The target is a thioredoxin-like fold domain-containing protein from Pseudomonadota.

Target sequence: MYAEKMNDKTMKLTLIGTGEPLLRLQKRLGCAATELGVTLQLDIEKDPGAVGLRYEQTPAVLAQGRCIVIGLPRTEEIVALLHALPETKAGAQE

Starting antibody Fv, with heavy (HC) and light (LC) chains each numbered sequentially: VH: EVQLVESGGGLVQPGGSLRLSCAASGFTLSRYVMHWVRQAPGKGLEWVGLIVASFGLTIYDPKFQDRATISADNSKNTAYLQMNSLRAEDTAVYYCAREERRVLDYWGQGTLVTVSS VL: DIQMTQSPSSLSASVGDRVTITCRASRDIYNFLNWYQQKPGKAPKVLIYYTDNLAEGVPSRFSGSGSGTDYTLTISSLQPEDFATYYCLQYLRFPYTFGQGTKVEIK

In silico complex, binder last:
Amino acid sequence: MYAEKMNDKTMKLTLIGTGEPLLRLQKRLGCAATELGVTLQLDIEKDPGAVGLRYEQTPAVLAQGRCIVIGLPRTEEIVALLHALPETKAGAQE
Amino acid sequence: EVQLVESGGGLVQPGGSLRLSCAASGFTLSRYVMHWVRQAPGKGLEWVGLIVASFGLTIYDPKFQDRATISADNSKNTAYLQMNSLRAEDTAVYYCAREERRVLDYWGQGTLVTVSS
Amino acid sequence: DIQMTQSPSSLSASVGDRVTITCRASRDIYNFLNWYQQKPGKAPKVLIYYTDNLAEGVPSRFSGSGSGTDYTLTISSLQPEDFATYYCLQYLRFPYTFGQGTKVEIK
């Protein structure tokens, strides 16, 4: 954990999937968030059908109800993708 | 009031180099991902690469990675594209664009680079 | 790299015609596709994002659809100001790639 994640930004993300692929994606998200200096607020949904996805679209990441990642992009790519997301007012770090 | 203005284009000989500028106004560059996209005359759009301006993280199309460098000077609110070893096929209008919510939402007017002997 | 193939490369149509432009991706891109319009001498402008969402200020005659590898931009009733070149862009994976473009000519 990096001390500078006390900055103003919290990102609320939902991870979709199970098993080792989900764990790999979660690890890459954590690394990307550390590089960005943001705090992640993560929920996990094991059933892709609950969010309108098919099983082959997992692992996946949703932000504000929209799918932003499918599969396992590299950590550097995730940094760019997360940086492009709008800030959430309700999810702002306190 | 968001505006992007590219500059630094012009006539250059093969083998030469150019540094293009993308001056931003109406927003803080370091809060965004900035892209470079080019278009040869009469041809389609071609993605060159991006910079996460706050971190200096860059991602390139591999075909440019050996001879392109994207950078940013956050104190001047300006992004740059340096191209080296220019060839005739690099003749193009070069655009910068801002990304928000996975959309290239604002583009500059472009700057023309002509590589000719 | 993900290749995007647009068709047709160009078309001519009359004002009022229904125009359909397609993009085919070399793999499933899971709706990670935007459409851009470029008028002669101008920078591109976003029309549609994430397959089927209309960008701010874009007329409702524009619509997008598709899934998997096959995506479509439709102009329901072509207007004179729609004379332009249209590009799809995939953004599932880097490098981002555009289709080669479809030039729409009026008449």
């Amino acid at each position: 954990m990096y001390a500078e994640k006390m900055n103003d930004k919290t990102m609320k993300l939902t991870l979709i999937g199970t098993g080792e692929p989900l764990l790999r994606l979660q690890k890459r998200l954590g690394c990307a968030a550390t590089e960005l200096g943001v705090t992640l607020q993560l929920d996990i949904e094991k059933d892709p059908g609950a969010v309108g996805l098919r099983y082959e679209q997992t692992p996946a990441v949703l932000a504000q109800g929209r799918c932003i990642v499918i599969g396992l992009p590299r950590t550097e790519e995730i940094v760019a993708l997360l940086h492009a997301l709008p800030e959430t007012k309700a999810g702002a770090q306190e | 009031e968001v505006q992007l203005v590219e500059s630094g284009g012009g006539l250059v000989q093969p083998g030469g180099s150019l540094r293009l500028s993308c001056a931003a106004s109406g927003f803080t560059l370091s809060r965004y991902v900035m892209h470079w996209v080019r278009q040869a005359p009469g041809k389609g759009l071609e993605w060159v690469g991006l910079i996460v301006a706050s971190f200096g993280l860059t991602i390139y199309d591999p075909k440019f990675q050996d001879r392109a460098t994207i950078s940013a000077d956050n104190s001047k609110n300006t992004a740059y594209l340096q191209m080296n070893s220019l060839r005739a096929e690099d003749t193009a209008v070069y655009y910068c664009a801002r990304e928000e919510r996975r959309v290239l939402d604002y583009w500059g007017q472009g700057t023309l680079v002509t590589v000719s002997s | 790299d993900i290749q995007m193939t647009q068709s047709p490369s160009s078309l001519s149509a009359s004002v009022g015609d229904r125009v359909t432009i397609t993009c085919r991706a070399s793999r499933d891109i899971y709706n990670f596709l935007n459409w851009y319009q470029q008028k002669p001498g101008k920078a591109p402008k976003v029309l549609i994002y994430y397959t089927d969402n209309l960008a701010e200020g874009v007329p409702s005659r524009f619509s997008g659809s598709g899934s998997g590898t096959d995506y479509t931009l439709t102009i329901s009733s072509l207007q004179p100001e729609d004379f332009a070149t249209y590009y799809c862009l995939q953004y599932l994976r880097f490098p981002y790639t555009f289709g080669q473009g479809t030039k729409v000519e009026i008449k």

All structures and binding effects described here were computed, not measured.

## Trial 1: HC 33

HC Val33→Asn ranked higher than the starting design and was kept. Valine had rested against target His83, whereas asparagine hydrogen-bonded to it and to the backbone of target Ala80. The HC Ser30 backbone also gained a hydrogen bond to His83. A small amide, able both to donate and to accept hydrogen bonds, seemed well matched to this target helix.

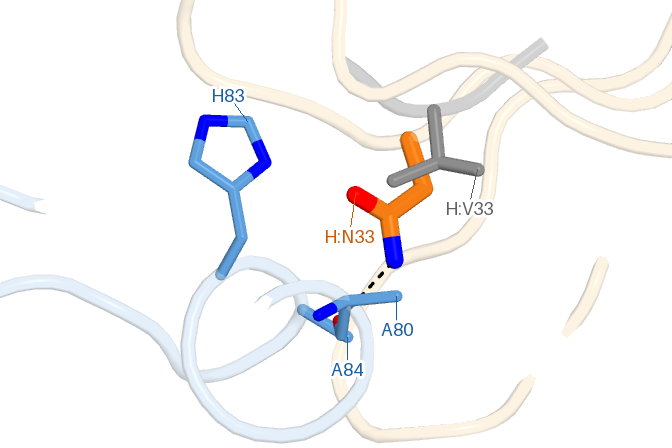
HC Val33→Asn, with the old side chain gray, the new one orange, and target Ala80, His83 and Ala84 blue. These views use one predicted model apiece and draw its polar contacts as dashes; a bond that most other predictions lack is treated as absent in the text.

## Trial 2: HC 101 and 102

HC Arg101→Gln with HC Arg102→Phe gave a predicted gain, and both were carried forward. In CDR-H3, position 101 kept its backbone hydrogen bond with target Ala84 and its contact with Pro86, but lost a bond to Arg66. Position 102 traded a hydrogen bond to the target Ile68 backbone for packing against Ile68, Leu81, Ala84 and Leu85. That nonpolar patch plausibly suited a ring better than a charge, though neither mutation was tested alone.

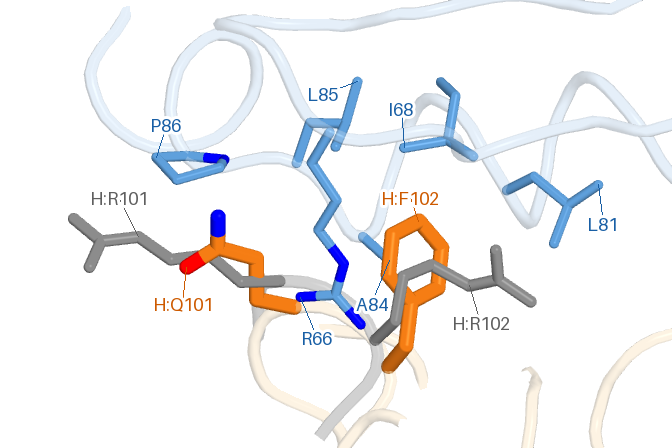
HC Arg101→Gln and Arg102→Phe with target Arg66, Ile68, Leu81, Ala84, Leu85 and Pro86.

## Trial 3: HC 55 and LC 91

HC Phe55→Lys with LC Tyr91→Phe came out far ahead in the prediction, becoming the best design so far. Lysine preserved the contact with target Leu36 and added a hydrogen bond to the Glu35 backbone, as its long carbon chain and polar tip allow. LC 91 lost its hydrogen bond to target Arg66, leaving no steady contact. Elsewhere, HC Val52 met target Val79, while hydrogen bonds formed from HC Ser54 to target His83 and from LC Tyr50 to the target Cys67 backbone. Either mutation, or both, could have been responsible.

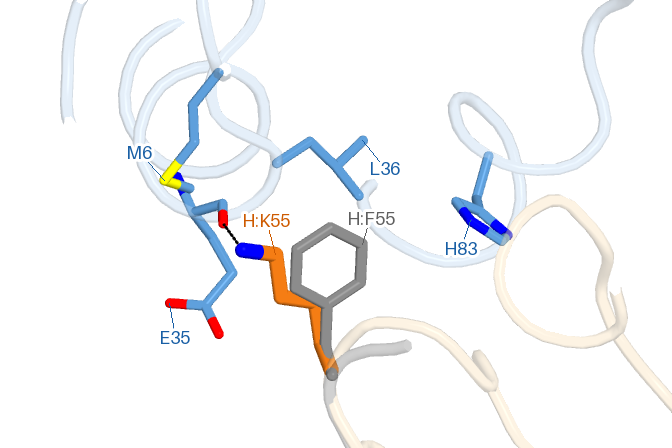
HC Phe55→Lys with target Glu35, Leu36 and His83.

## Trial 4: HC 33 and 101

The reversions HC Asn33→Val and HC Gln101→Arg together ranked far lower than the best design so far and were dropped. Arginine made the same contacts as glutamine, but valine replaced asparagine's hydrogen bonds with packing against target His83 and Ala84. HC Ser30 and Ser54 lost their bonds to His83, and HC Val52 left target Val79. Taken with trial 1, this suggested that Asn33 supported a wider network.

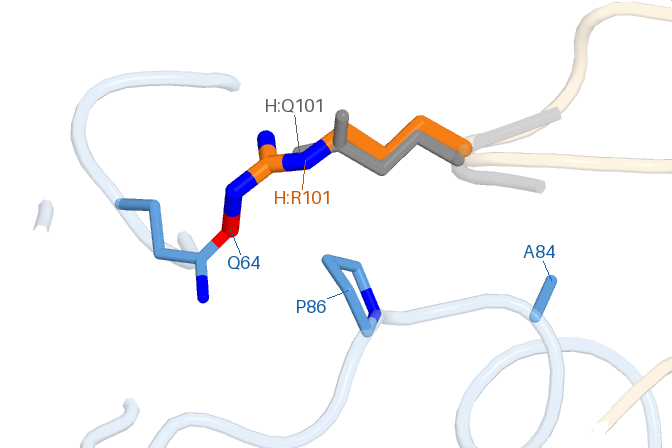
HC Gln101→Arg with target Gln64, Ala84 and Pro86.

## Trial 5: HC 100 and LC 93

HC Glu100→Tyr with LC Arg93→Lys left the ranking about unchanged and was not adopted. Glutamate had only grazed target Ala84, and tyrosine merely brushed Ala84 and Pro86. Lysine lacked arginine's hydrogen bond to the target Ile70 backbone, hinting that this bond contributed little.

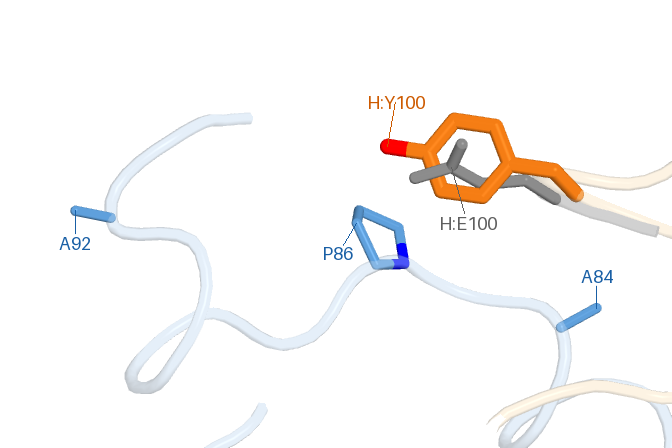
HC Glu100→Tyr with target Ala84, Pro86 and Ala92.

## Trial 6: LC 94

LC Phe94→Asn caused a large predicted loss and was rejected. The ring had lain against target Glu77 and Leu81. Asparagine still touched Glu77 and hydrogen-bonded to it through its own backbone, but no longer reached Leu81. New packing elsewhere, on target Pro73, Glu76 and His83, apparently could not replace that hydrophobic contact.

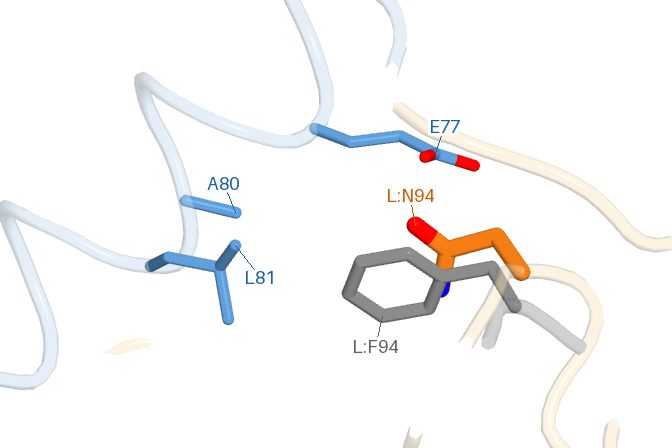
LC Phe94→Asn with target Glu77, Ala80 and Leu81.

## Trial 7: HC 101

HC Gln101→Lys ranked about level, so glutamine stayed. The backbone hydrogen bond with target Ala84 and the packing against Pro86 persisted, and HC Tyr32 picked up a contact with target Lys89. A bond between backbones needs no particular side chain, which may explain the tolerance.

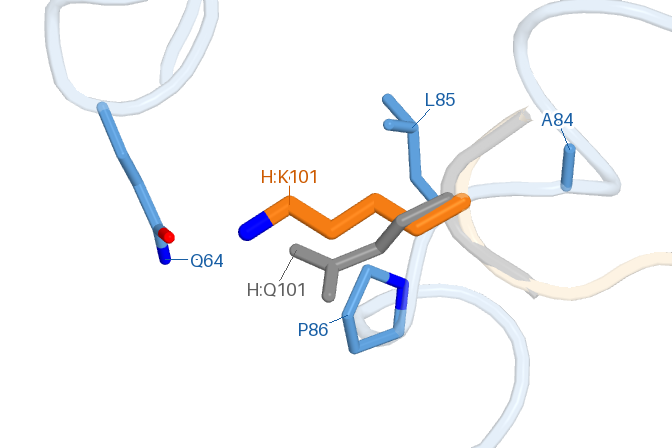
HC Gln101→Lys with target Gln64, Ala84, Leu85 and Pro86.

## Trial 8: HC 32 and LC 32

HC Tyr32→Leu with LC Phe32→Tyr came out far behind in the prediction and was discarded. HC 32 only skimmed target His83 in either form. LC Phe32 had covered target Cys67, Ile68 and Ile70, whereas tyrosine hydrogen-bonded to the Cys67 backbone. LC Tyr50 lost its own bond there, although LC Leu92 gained contact with Ile70. Poorer nonpolar coverage of this strand was a likely cause, but the HC mutation could have contributed.

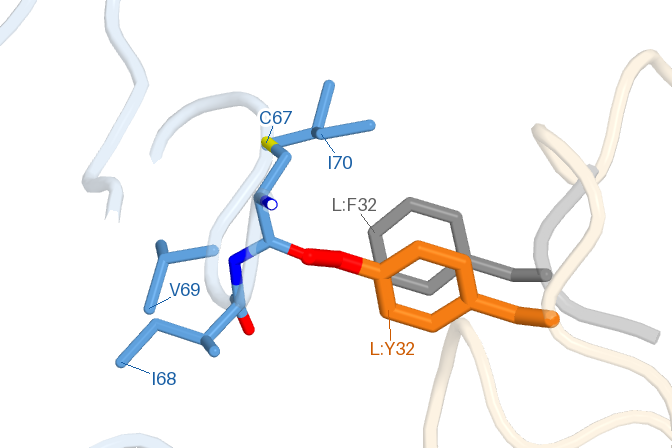
LC Phe32→Tyr with target Cys67, Ile68, Val69 and Ile70.

## Trial 9: LC 32 and 94

Combining LC Phe32→Leu and LC Phe94→His ranked far lower, and both phenylalanines stayed. Leucine retained only a faint touch on target Cys67, suggesting that hydrophobicity without the ring's reach was insufficient. Histidine bonded to target Glu77 through backbone and side chain but, like asparagine, lost Leu81. The effects of the two mutations could not be separated.

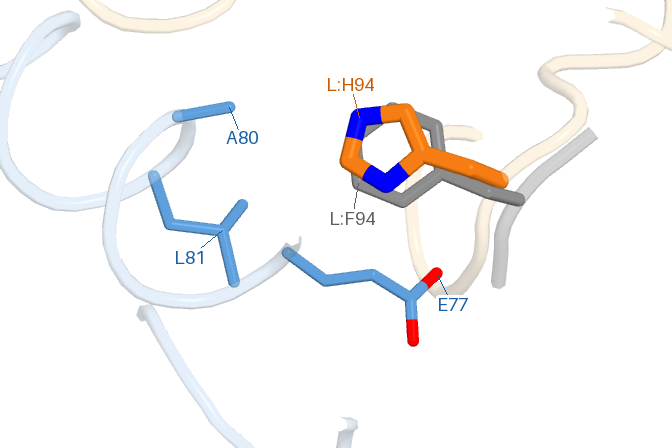
LC Phe94→His with target Glu77, Ala80 and Leu81.

## Trial 10: HC 100 and LC 93

The prediction hardly moved for HC Glu100→Tyr with LC Arg93→Gln, and neither was kept. Tyrosine now settled against target Pro86, while glutamine gave up the bond to Ile70 and found no lasting partner. As in trial 5, both positions seemed permissive, unless opposing effects cancelled.

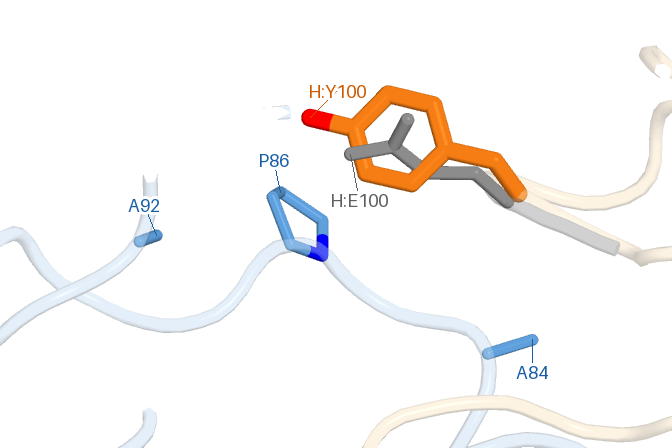
HC Glu100→Tyr with target Ala84, Pro86 and Ala92.

## Trial 11: HC 57 and LC 49

HC Leu57→Phe with LC Tyr49→Trp brought a predicted loss and was set aside. Phenylalanine kept leucine's contacts with target Glu76 and Val79 and added Glu35. In the framework, tryptophan leaned on target Arg66, which tyrosine had scarcely reached. These added contacts did not explain the loss.

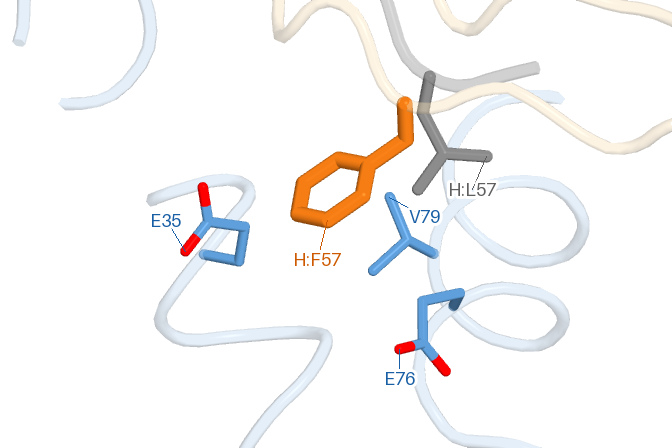
HC Leu57→Phe with target Glu35, Glu76 and Val79.

## Trial 12: HC 54

HC Ser54→Gly made no clear predicted difference, so serine remained. Removing the hydroxyl removed its hydrogen bond to target His83, which therefore appeared dispensable.

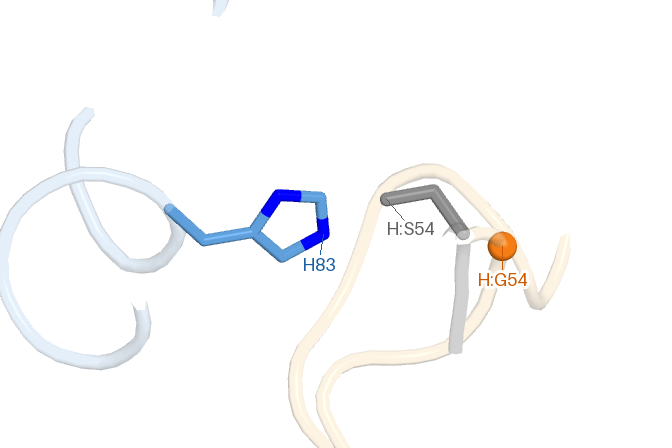
HC Ser54→Gly with target His83.

## Trial 13: HC 98 and LC 50

HC Arg98→Val with LC Tyr50→Ser ranked lower and was not kept. Neither residue at HC 98 engaged the target steadily. LC Tyr50 had lain against target Arg66 and hydrogen-bonded to the Cys67 backbone, while serine only bonded to Arg66. HC Gln101 and Phe102 gained contacts with Arg66, and HC Val52 lost target Val79. The cost may have come from the missing ring, or from altered support for CDR-H3 at position 98.

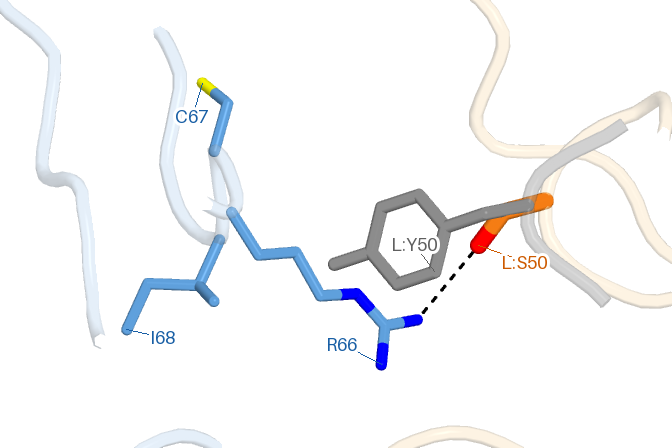
LC Tyr50→Ser with target Arg66, Cys67 and Ile68.

## Trial 14: HC 30

HC Ser30→Ala came out about even and was not adopted. The hydrogen bond to target His83 survived, presumably because it used the binder's backbone. HC Leu50 lost contact with target Ala80 at no evident cost.

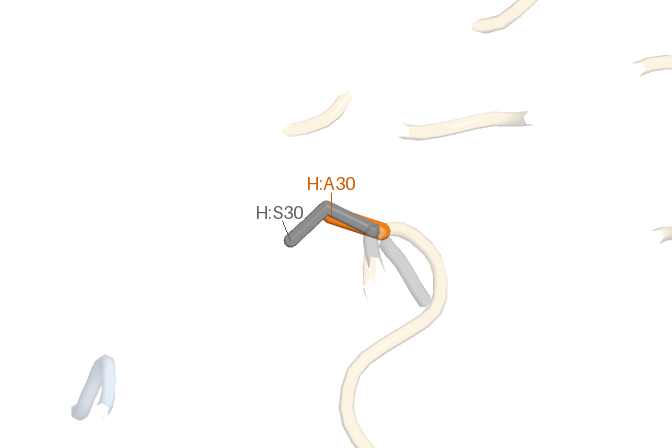
HC Ser30→Ala, with no target residue near enough to be drawn.

## Trial 15: HC 28 and 32

With HC Thr28→Val and HC Tyr32→Phe, the ranking held roughly steady, and neither was carried forward. Position 28 had no stable target contact before or after, and either ring at 32 only grazed target His83. These peripheral hydroxyls seemed to matter little.

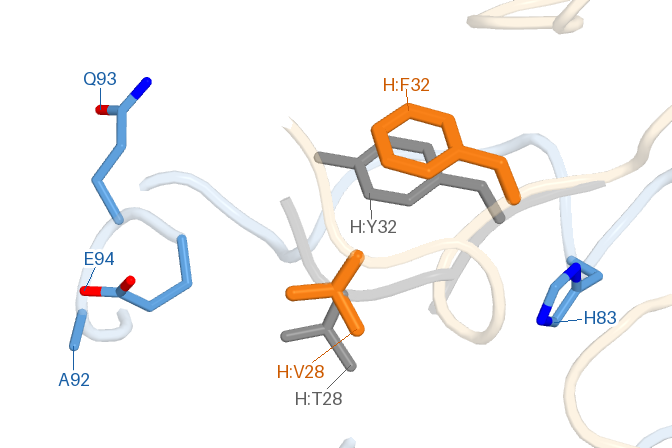
HC Thr28→Val and Tyr32→Phe with target His83, Ala92, Gln93 and Glu94.

## Trial 16: HC 54

HC Ser54→His ranked about the same, and serine was retained. Packing against target His83 replaced the hydrogen bond to it. With glycine also tolerated, this position appeared to demand no particular size.

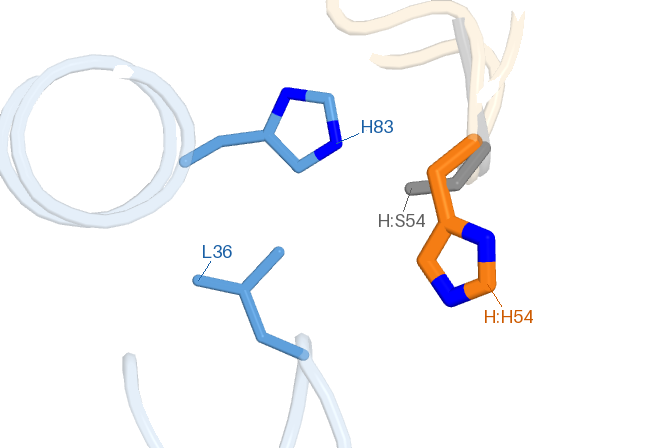
HC Ser54→His with target Leu36 and His83.

## What the predictions favor

The overall best design came from trial 3 and ranked far higher than the start, with a confidently predicted interface. It carried HC Val33→Asn, Phe55→Lys, Arg101→Gln and Arg102→Phe, plus LC Tyr91→Phe.

Final sequence: VH: EVQLVESGGGLVQPGGSLRLSCAASGFTLSRYNMHWVRQAPGKGLEWVGLIVASKGLTIYDPKFQDRATISADNSKNTAYLQMNSLRAEDTAVYYCAREEQFVLDYWGQGTLVTVSS VL: DIQMTQSPSSLSASVGDRVTITCRASRDIYNFLNWYQQKPGKAPKVLIYYTDNLAEGVPSRFSGSGSGTDYTLTISSLQPEDFATYYCLQFLRFPYTFGQGTKVEIK

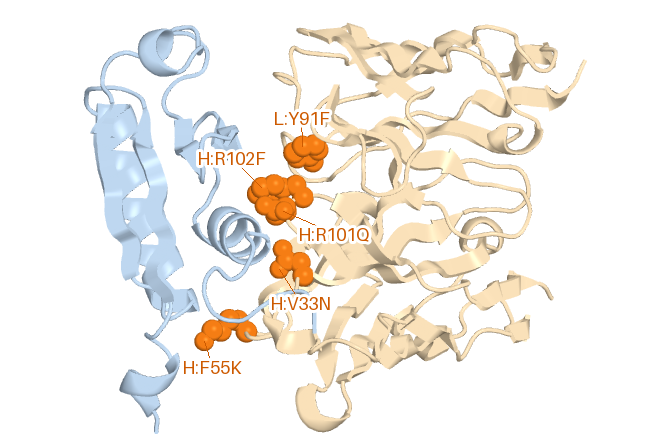
The final complex, with the target pale blue, the binder pale orange and the mutated side chains as orange spheres.

The predictions favored aromatic coverage of the target's nonpolar strand and helix surfaces: LC Phe32 on Cys67, Ile68 and Ile70, LC Phe94 on Leu81, and HC Phe102 among Ile68, Leu81, Ala84 and Leu85. Beside this core, they favored a small amide at HC 33, bonding to target Ala80 and His83. Among these positions, only LC 94 and HC 33 were tested alone. Paired mutations also supported lysine at HC 55 near target Glu35, together with phenylalanine at LC 91, and tyrosine at LC 50 against target Arg66.

HC 30, 54 and 101 tolerated the single substitutions tried. The changes to avoid, by these predictions, were returning HC 33 to valine, enlarging HC 57 and LC 49 together, and trading the LC rings' packing for hydrogen bonds or a smaller side chain.